A minibinder for an Oleaceae NAC domain

A phenylalanine in a long loop of the target sat at the heart of this site, ringed by side chains from the starting binder. The target was NAC domain-containing 86-like, a protein from the olive family, and the binder was a helical chain of 76 residues.

Target sequence: MAFYRGGARRVALNLPQGFKFDPTDNEVLFYLKKNILDQHFPANVIPTADVYGTNPDEIPFWEFKDGNGSYWFFFTTKPSGDLVTEDGYWSPIMDAEITDGAKVVGFKRHLVFYQGKMSSGTQTLWNAHEYRVNPRIFTAVELNDGVKNKISNLVVCKIFHMEDDPVTDSDGEI

Starting binder: NRDARQLAFLRSEIGQRQYESANLTDKEYVRLLIRLLELRAESDAMDEGDPRFAAVEAEIEEVQAQAIEAASKPPQ

Structure prediction before any mutation:
């Protein structure tokens, strides 16, 4: 892809093979903590989107197409109620602790998107991991009312689509 | 903005870790890519009437050509 500025041609160049944004769970929590504290980190590494209010197939995944075609990360704010979109809803299926040594530093829950009305939807292949910080990772100096509110409401969502079954031995079965 | 996202990733701790583990051919290419993205960001932030604009755009063309050449080299 080429662009022009001042009459000069600009060529779009790709990252080499093996370069992709693939953080560990602990690294995700690090970025989340920095965002909560309004601390400096590279801009646009994790974009913001209304993950819970947007049908998954309408989320702007194309912004991450270089080297990361299987999953995408977004900062999002948790709604106060159900995780409902125009076409469906997210439902949690598992919650887990994220540790650093013996210390619980945050939490990860697995969400599955269902198309249709609450409790009667059809399971889709859209999945998410929602990351939340444990408030214990903040010092007393860092905690103010704004930070406390963000701790409760600001999360990172890793969105992915399970396009392939590892094994499928029969038609029509999972 | 694709350029901004690439630069942010390459400057991140994850990008830097991957750079440090990369082969020499990819390291050369990534160094040129980072420089190119930085120059483009500098040009985009300046008025075309800035006395440095022509020099920055000339350096962009030179670094872009070097990056394209580096990307075509066989692995070290």
């Amino acid at each position: 892809m080429a662009f022009y500025r001042g009459g000069a041609r600009r060529v779009a160049l790709n990252l080499p093979q093996g370069f992709k944004f693939d953080p560990t769970d602990n690294e995700v929590l690090f970025y989340l903590k920095k965002n909560i504290l309004d601390q400096h980190f590279p801009a646009n590494v994790i974009p913001t989107a209304d993950v819970y209010g947007t049908n998954p197939d309408e989320i702007p995944f194309w912004e991450f197409k270089d080297g990361n075609g299987s999953y995408w990360f977004f900062f999002t704010t948790k709604p106060s109620g159900d995780l409902v979109t125009e076409d469906g809803y997210w439902s949690p299926i598992m919650d887990a602790e994220i540790t650093d040594g013996a210390k619980v530093v945050g939490f990860k829950r697995h969400l599955v998107f269902y198309q249709g009305k609450m409790s009667s939807g059809t399971q889709t292949l859209w999945n998410a991991h929602e990351y939340r910080v444990n408030p214990r990772i903040f010092t007393a100096v860092e905690l103010n009312d704004g930070v406390k509110n963000k701790i409760s409401n600001l999360v990172v969502c890793k969105i992915f689509h399970m396009e392939d079954d590892p094994v499928t031995d029969s038609d029509g079965e999972i | 903005n694709r350029d901004a996202r690439q630069l942010a990733f390459l400057r991140s701790e994850i990008g830097q870790r991957q750079y440090e583990s990369a082969n020499l051919t990819d390291k050369e290419y990534v160094r040129l890519l980072i420089r190119l993205l930085e120059l483009r960001a500098e040009s985009d932030a300046m008025d075309e009437g800035d006395p440095r604009f022509a020099a920055v755009e000339a350096e962009i063309e030179e670094v872009q050509a070097q990056a394209i050449e580096a990307a075509s080299k066989p692995p070290q």

That phenylalanine was the target's F19, and the binder's F9, L10, Q18, Y19, A22 and V30 all touched it. A script chose mutations in the binder, and each step was compared with the running best. Nothing was measured in a lab: every structure and outcome here was computed.

Step 1 changed R to V at both positions 2 and 5. The binder's R2 had hydrogen-bonded to the target's N14 and L13 backbone, and its R5 had formed a salt bridge with E63. With both valines adopted, the binder was predicted to hold the target more tightly, and this became the running best. V2 had no steady partner, V5 leaned on the target's F64, and the binder's E57 gained contacts with G7 and A8. The binder may have settled differently, but neither valine could be credited alone.

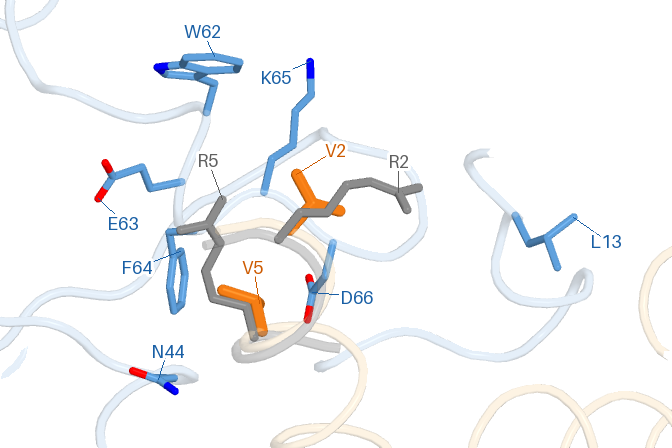
R to V at positions 2 and 5 near target L13, E63 and F64, with old side chains gray, new ones orange and target residues blue. Dashes in these pictures mark polar contacts in a single prediction; the text counts only contacts that most of the models share.

Step 2 changed V back to R at position 5, beside the target's F64, and R to W at position 40, which had touched R10 and hydrogen-bonded to the V11 backbone. Predicted binding went up, and both were kept. The binder's R5 regained its E63 salt bridge and lay against V45 and P47, while W40 rested on the target's R10. Replacing a positive charge beside R10 with a flat ring plausibly helped, though the two effects were not separated.

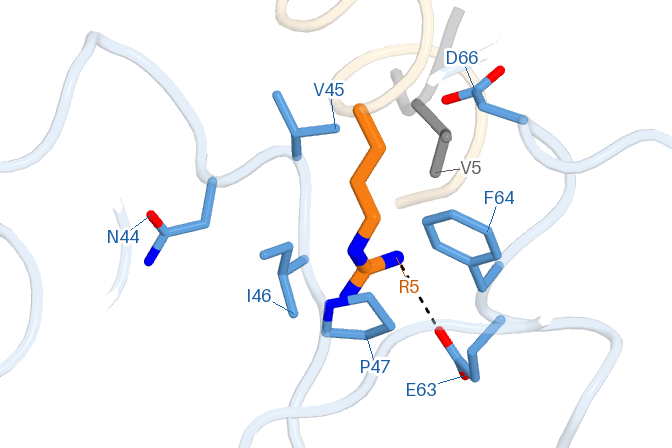
V to R at position 5, with target V45, P47, E63 and F64.

Step 3 tried F to Y at position 9, nestled among the target's L15, F19, K20, F21, V45 and D66, and Q to N at position 64, which had hydrogen-bonded to the R9 and V11 backbone. Predicted affinity fell, and the pair was dropped. Y9 gained a bond to the K20 backbone but lost V45 and D66. N64 made no steady contact, probably because it was too short.

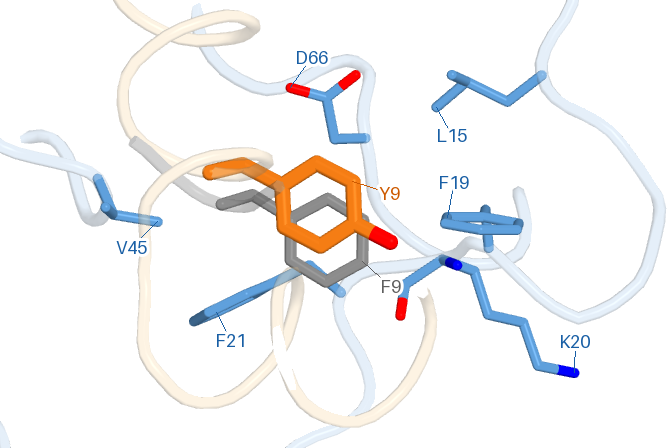
F to Y at position 9, with target L15, F19, K20 and F21.

Step 4 changed L to A at position 33, where the third helix met the target's L13. The prediction flagged an affinity gain, and the alanine was carried forward. A33 still touched L13, the binder's L37 and W40 now joined it, and W40 also reached V11. A smaller side chain seems to have let its neighbors close in on the target's loop.

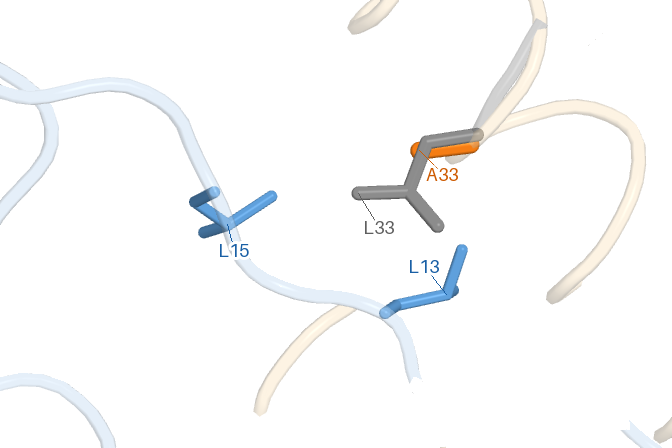
L to A at position 33, with target L13 and L15.

Step 5 combined R to Y at position 5, which had engaged the target's V45, P47 and E63, with Q to L at position 64, the partner of the R9 and V11 backbone. Carrying both, the binder was expected to lose much of its affinity, so they were discarded. Y5 kept only V45, and L64 merely grazed the loop. Lost polar contacts at either position could have been responsible.

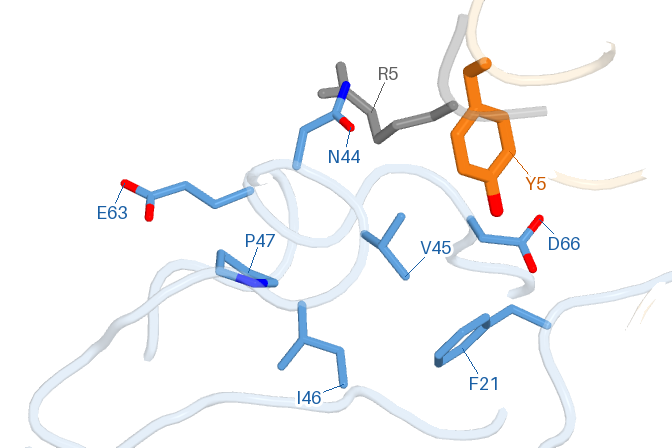
R to Y at position 5, with target V45, P47 and E63.

Step 6 made Q to L at position 64 alone, replacing the fourth-helix amide that bonded to the target's R9 and V11. Modelled binding deteriorated sharply, and the glutamine stayed. L64 only brushed V11. Leucine cannot hydrogen-bond through its side chain and the earlier asparagine was shorter, which suggests this backbone needed both polarity and reach.

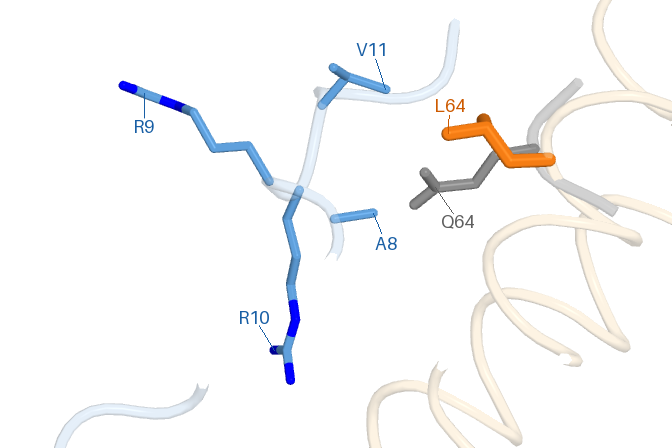
Q to L at position 64, with target R9, R10 and V11.

Step 7 changed G to A at position 15, at the edge of the target's F19, and Y to F at position 29, which had touched P16 and hydrogen-bonded to the N14 backbone. This variant was predicted to bind far more loosely and was set aside. A15 remained peripheral, while F29 touched L13 and P16 without the hydrogen bond. The missing hydroxyl was a likely cost, though losing glycine's flexibility could also have mattered.

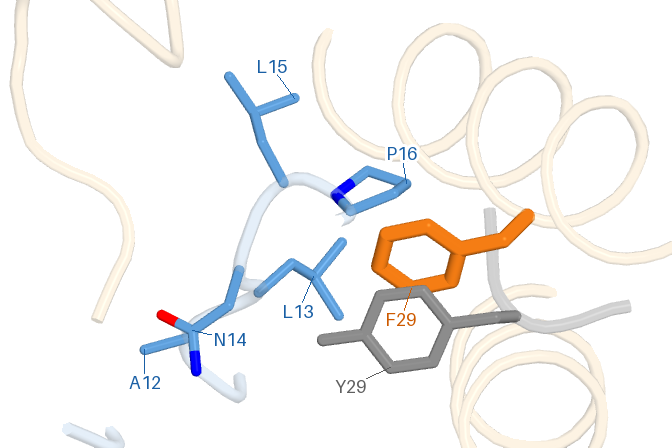
Y to F at position 29, with target L13, N14 and P16.

Step 8 paired L to M at position 37, against the target's L13, with S to V at position 43, whose backbone had bonded to the target's R5. Computed binding went down steeply, and neither was kept. M37 still met L13, but V43 lost the bond and only skimmed R10. Valine's branched side chain may have fitted poorly near the helix end, though methionine was not ruled out.

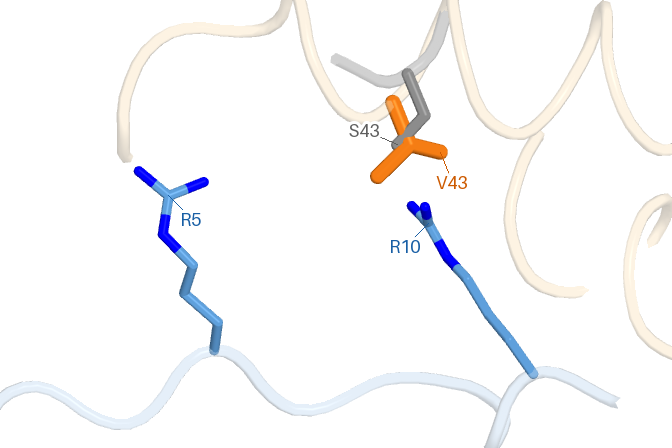
S to V at position 43, with target R5 and R10.

Step 9 changed V to S at position 2, beside the target's E63 and K65, and Q to Y at position 18, which had touched F19 and hydrogen-bonded to D22 and the K20 backbone. Predicted affinity fell a long way, and the pair was dropped. The variant could not be placed reliably on the target, so its contacts offered no explanation.

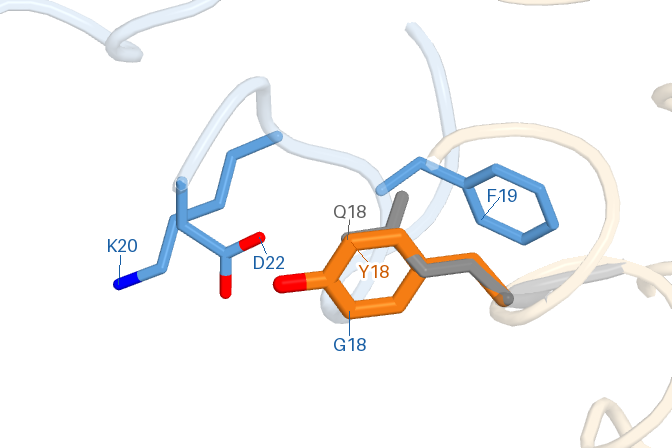
Q to Y at position 18, laid onto the earlier design's pose, with target F19, K20 and D22.

Step 10 tried R to E at position 5, the partner of the target's E63, and F to Y at position 9, in the cluster around F19 and F21. The prediction pointed to a large affinity loss, leaving the running best unchanged. E5 touched only N44, perhaps repelled by E63. Y9 bonded to the F19 and K20 backbone but gave up L15, V45 and D66.

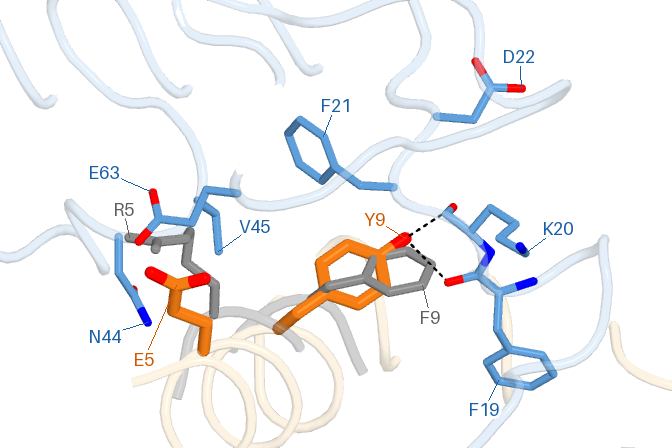
R to E at position 5 and F to Y at position 9, with target F19, F21, N44 and E63.

Step 11 made R to N at position 5 alone, where arginine had spanned the target's V45, P47 and E63. With asparagine there, affinity was expected to fall sharply, and the mutation was rejected. N5 hydrogen-bonded to N44 instead, and the binder's A8 lost F41, N44 and V45. A short polar side chain apparently could not replace arginine's reach and charge in this design.

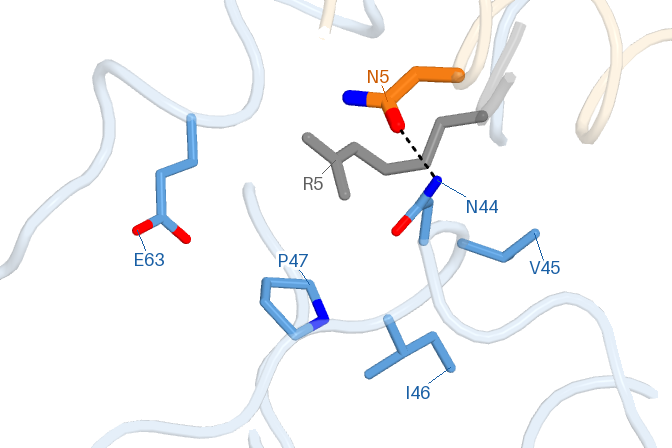
R to N at position 5, with target N44, V45, P47 and E63.

Step 12 changed D to E at position 26, against the target's P16, and A to M at position 33, against L13. Modelled binding became much weaker, and both were discarded. E26 kept P16 and M33 added L15, but the binder's A8 lost F41 and N44. Renewed bulk at position 33 may have shifted the binder, consistent with step 4, although E26 could have shared the blame.

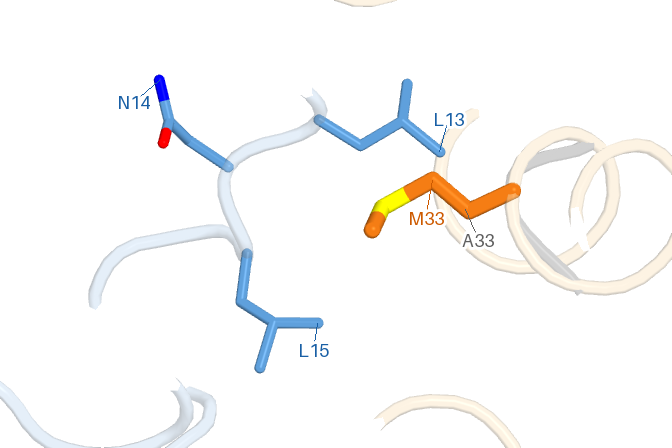
A to M at position 33, with target L13 and L15.

Step 13 changed F to Y at position 53, where the fourth helix lay against the target's R5. This variant was predicted to bind about as before, so the running best stood. Y53 made only glancing contact with R5, G6 and G7, suggesting that this edge of the site tolerated a hydroxyl without rewarding it.

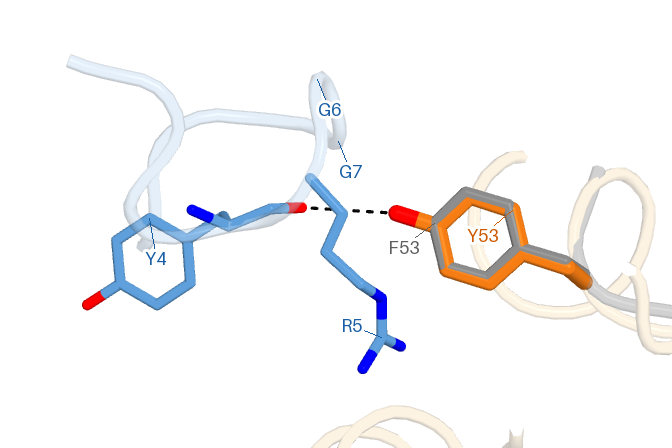
F to Y at position 53, with target R5, G6 and G7.

Step 14 combined I to D at position 14, tucked against the target's F21, P23, E27 and Y31, with S to Y at position 43, the backbone partner of the target's R5. Predicted binding dropped heavily, and neither was retained. D14 bonded to the D22 backbone but abandoned the hydrophobic patch and sat near the negative E27, a likely penalty. Y43 also lost its backbone bond.

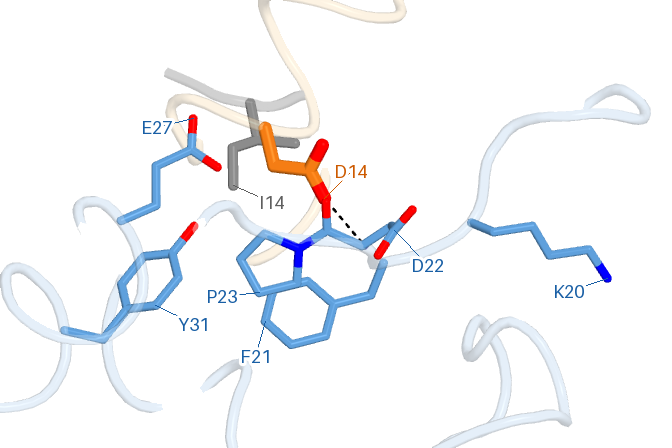
I to D at position 14, with target F21, D22, P23, E27 and Y31.

Step 15 tried R to I at position 5, removing the partner of the target's E63, and Y to F at position 29, removing that of the N14 backbone. Computed affinity fell substantially, and the pair was set aside. I5 touched only P47, and F29 only P16. Nonpolar contact apparently did not repay the lost polar bonds, though the cost could not be divided between them.

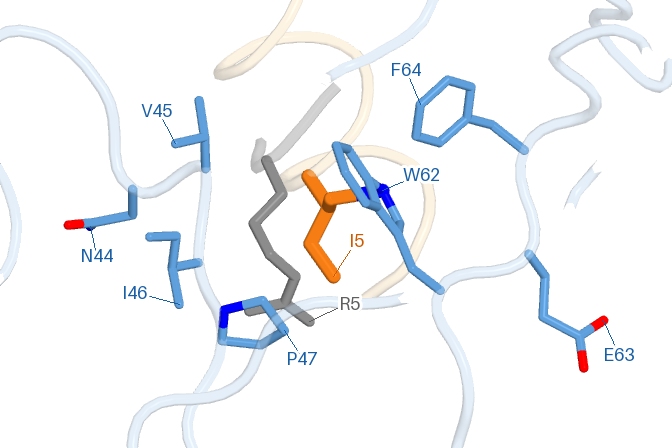
R to I at position 5, with target V45, P47 and E63.

Step 16 changed R to K at position 17, which had formed a salt bridge with the target's E27, and D to T at position 26, beside P16. The prediction signalled an affinity loss, so neither was kept. T26 touched both P16 and F19, while K17 found no steady partner. Lysine preserved the charge but perhaps lacked the reach and geometry of arginine.

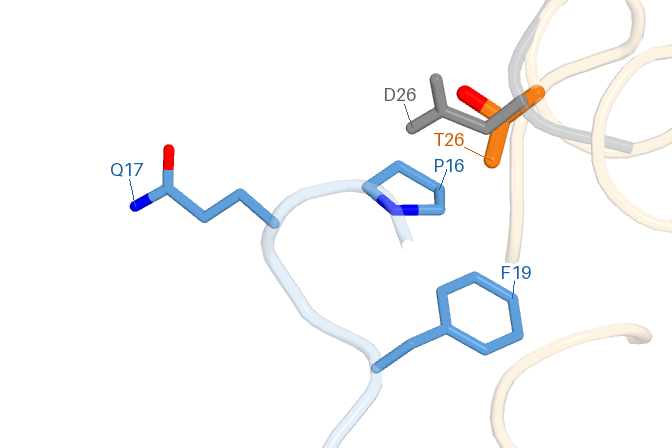
D to T at position 26, with target P16 and F19.

Step 17 made D to N at position 26 alone, where the start of the third helix met the target's P16. Affinity was expected to fall steeply, and the aspartate stayed. No reliable bound arrangement emerged, so contacts could not explain the result. Aspartate often stabilizes the start of a helix, but that was only a possible reason here.

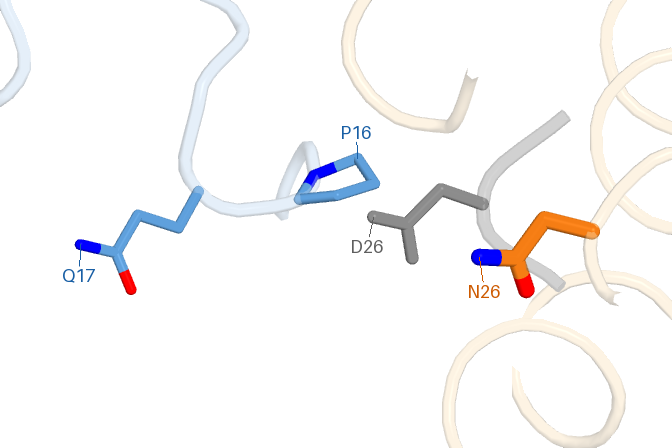
D to N at position 26, laid onto the earlier design's pose, with target P16 and Q17.

The overall best was the design from step 4, which had a confidently modelled interface and was predicted to bind far better than the start. It carried R to V at position 2, L to A at position 33 and R to W at position 40.

Final binder: NVDARQLAFLRSEIGQRQYESANLTDKEYVRLAIRLLELWAESDAMDEGDPRFAAVEAEIEEVQAQAIEAASKPPQ

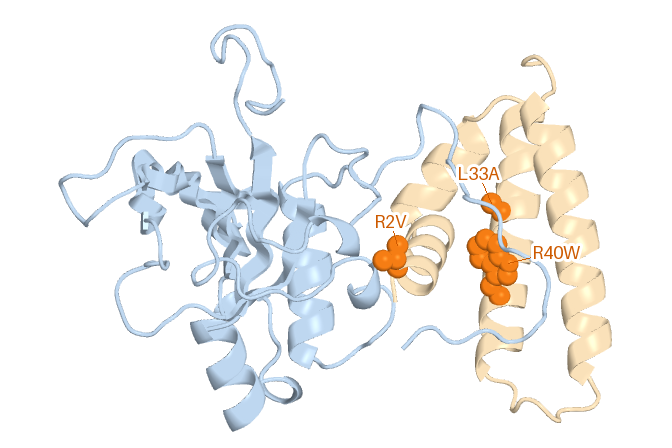
The whole final complex, with the target pale blue, the binder pale orange and side chains that differ from the start as orange spheres.

The predictions favored a hydrophobic core on this target, with the binder's F9, L10 and V30 around the target's L15, P16 and F19, and I14 against F21, P23 and Y31. At the target's L13, they favored a small residue at binder position 33 with larger ones, L37 and W40, alongside. Around that core they favored polar side chains with reach: the binder's R5 for E63, R17 for E27, Q64 for the R9 and V11 backbone, Y29 for the N14 backbone, and Q18 for K20 and D22. Keeping the binder's D26 and S43 was also favored.

The clearest things to avoid, each tested alone, were asparagine at positions 5 and 26 and leucine at position 64. Paired mutations gave less certain warnings against bulk at 33 or 43, a negative charge at 5 or 14, adding a hydroxyl at 9 and removing the one at 29.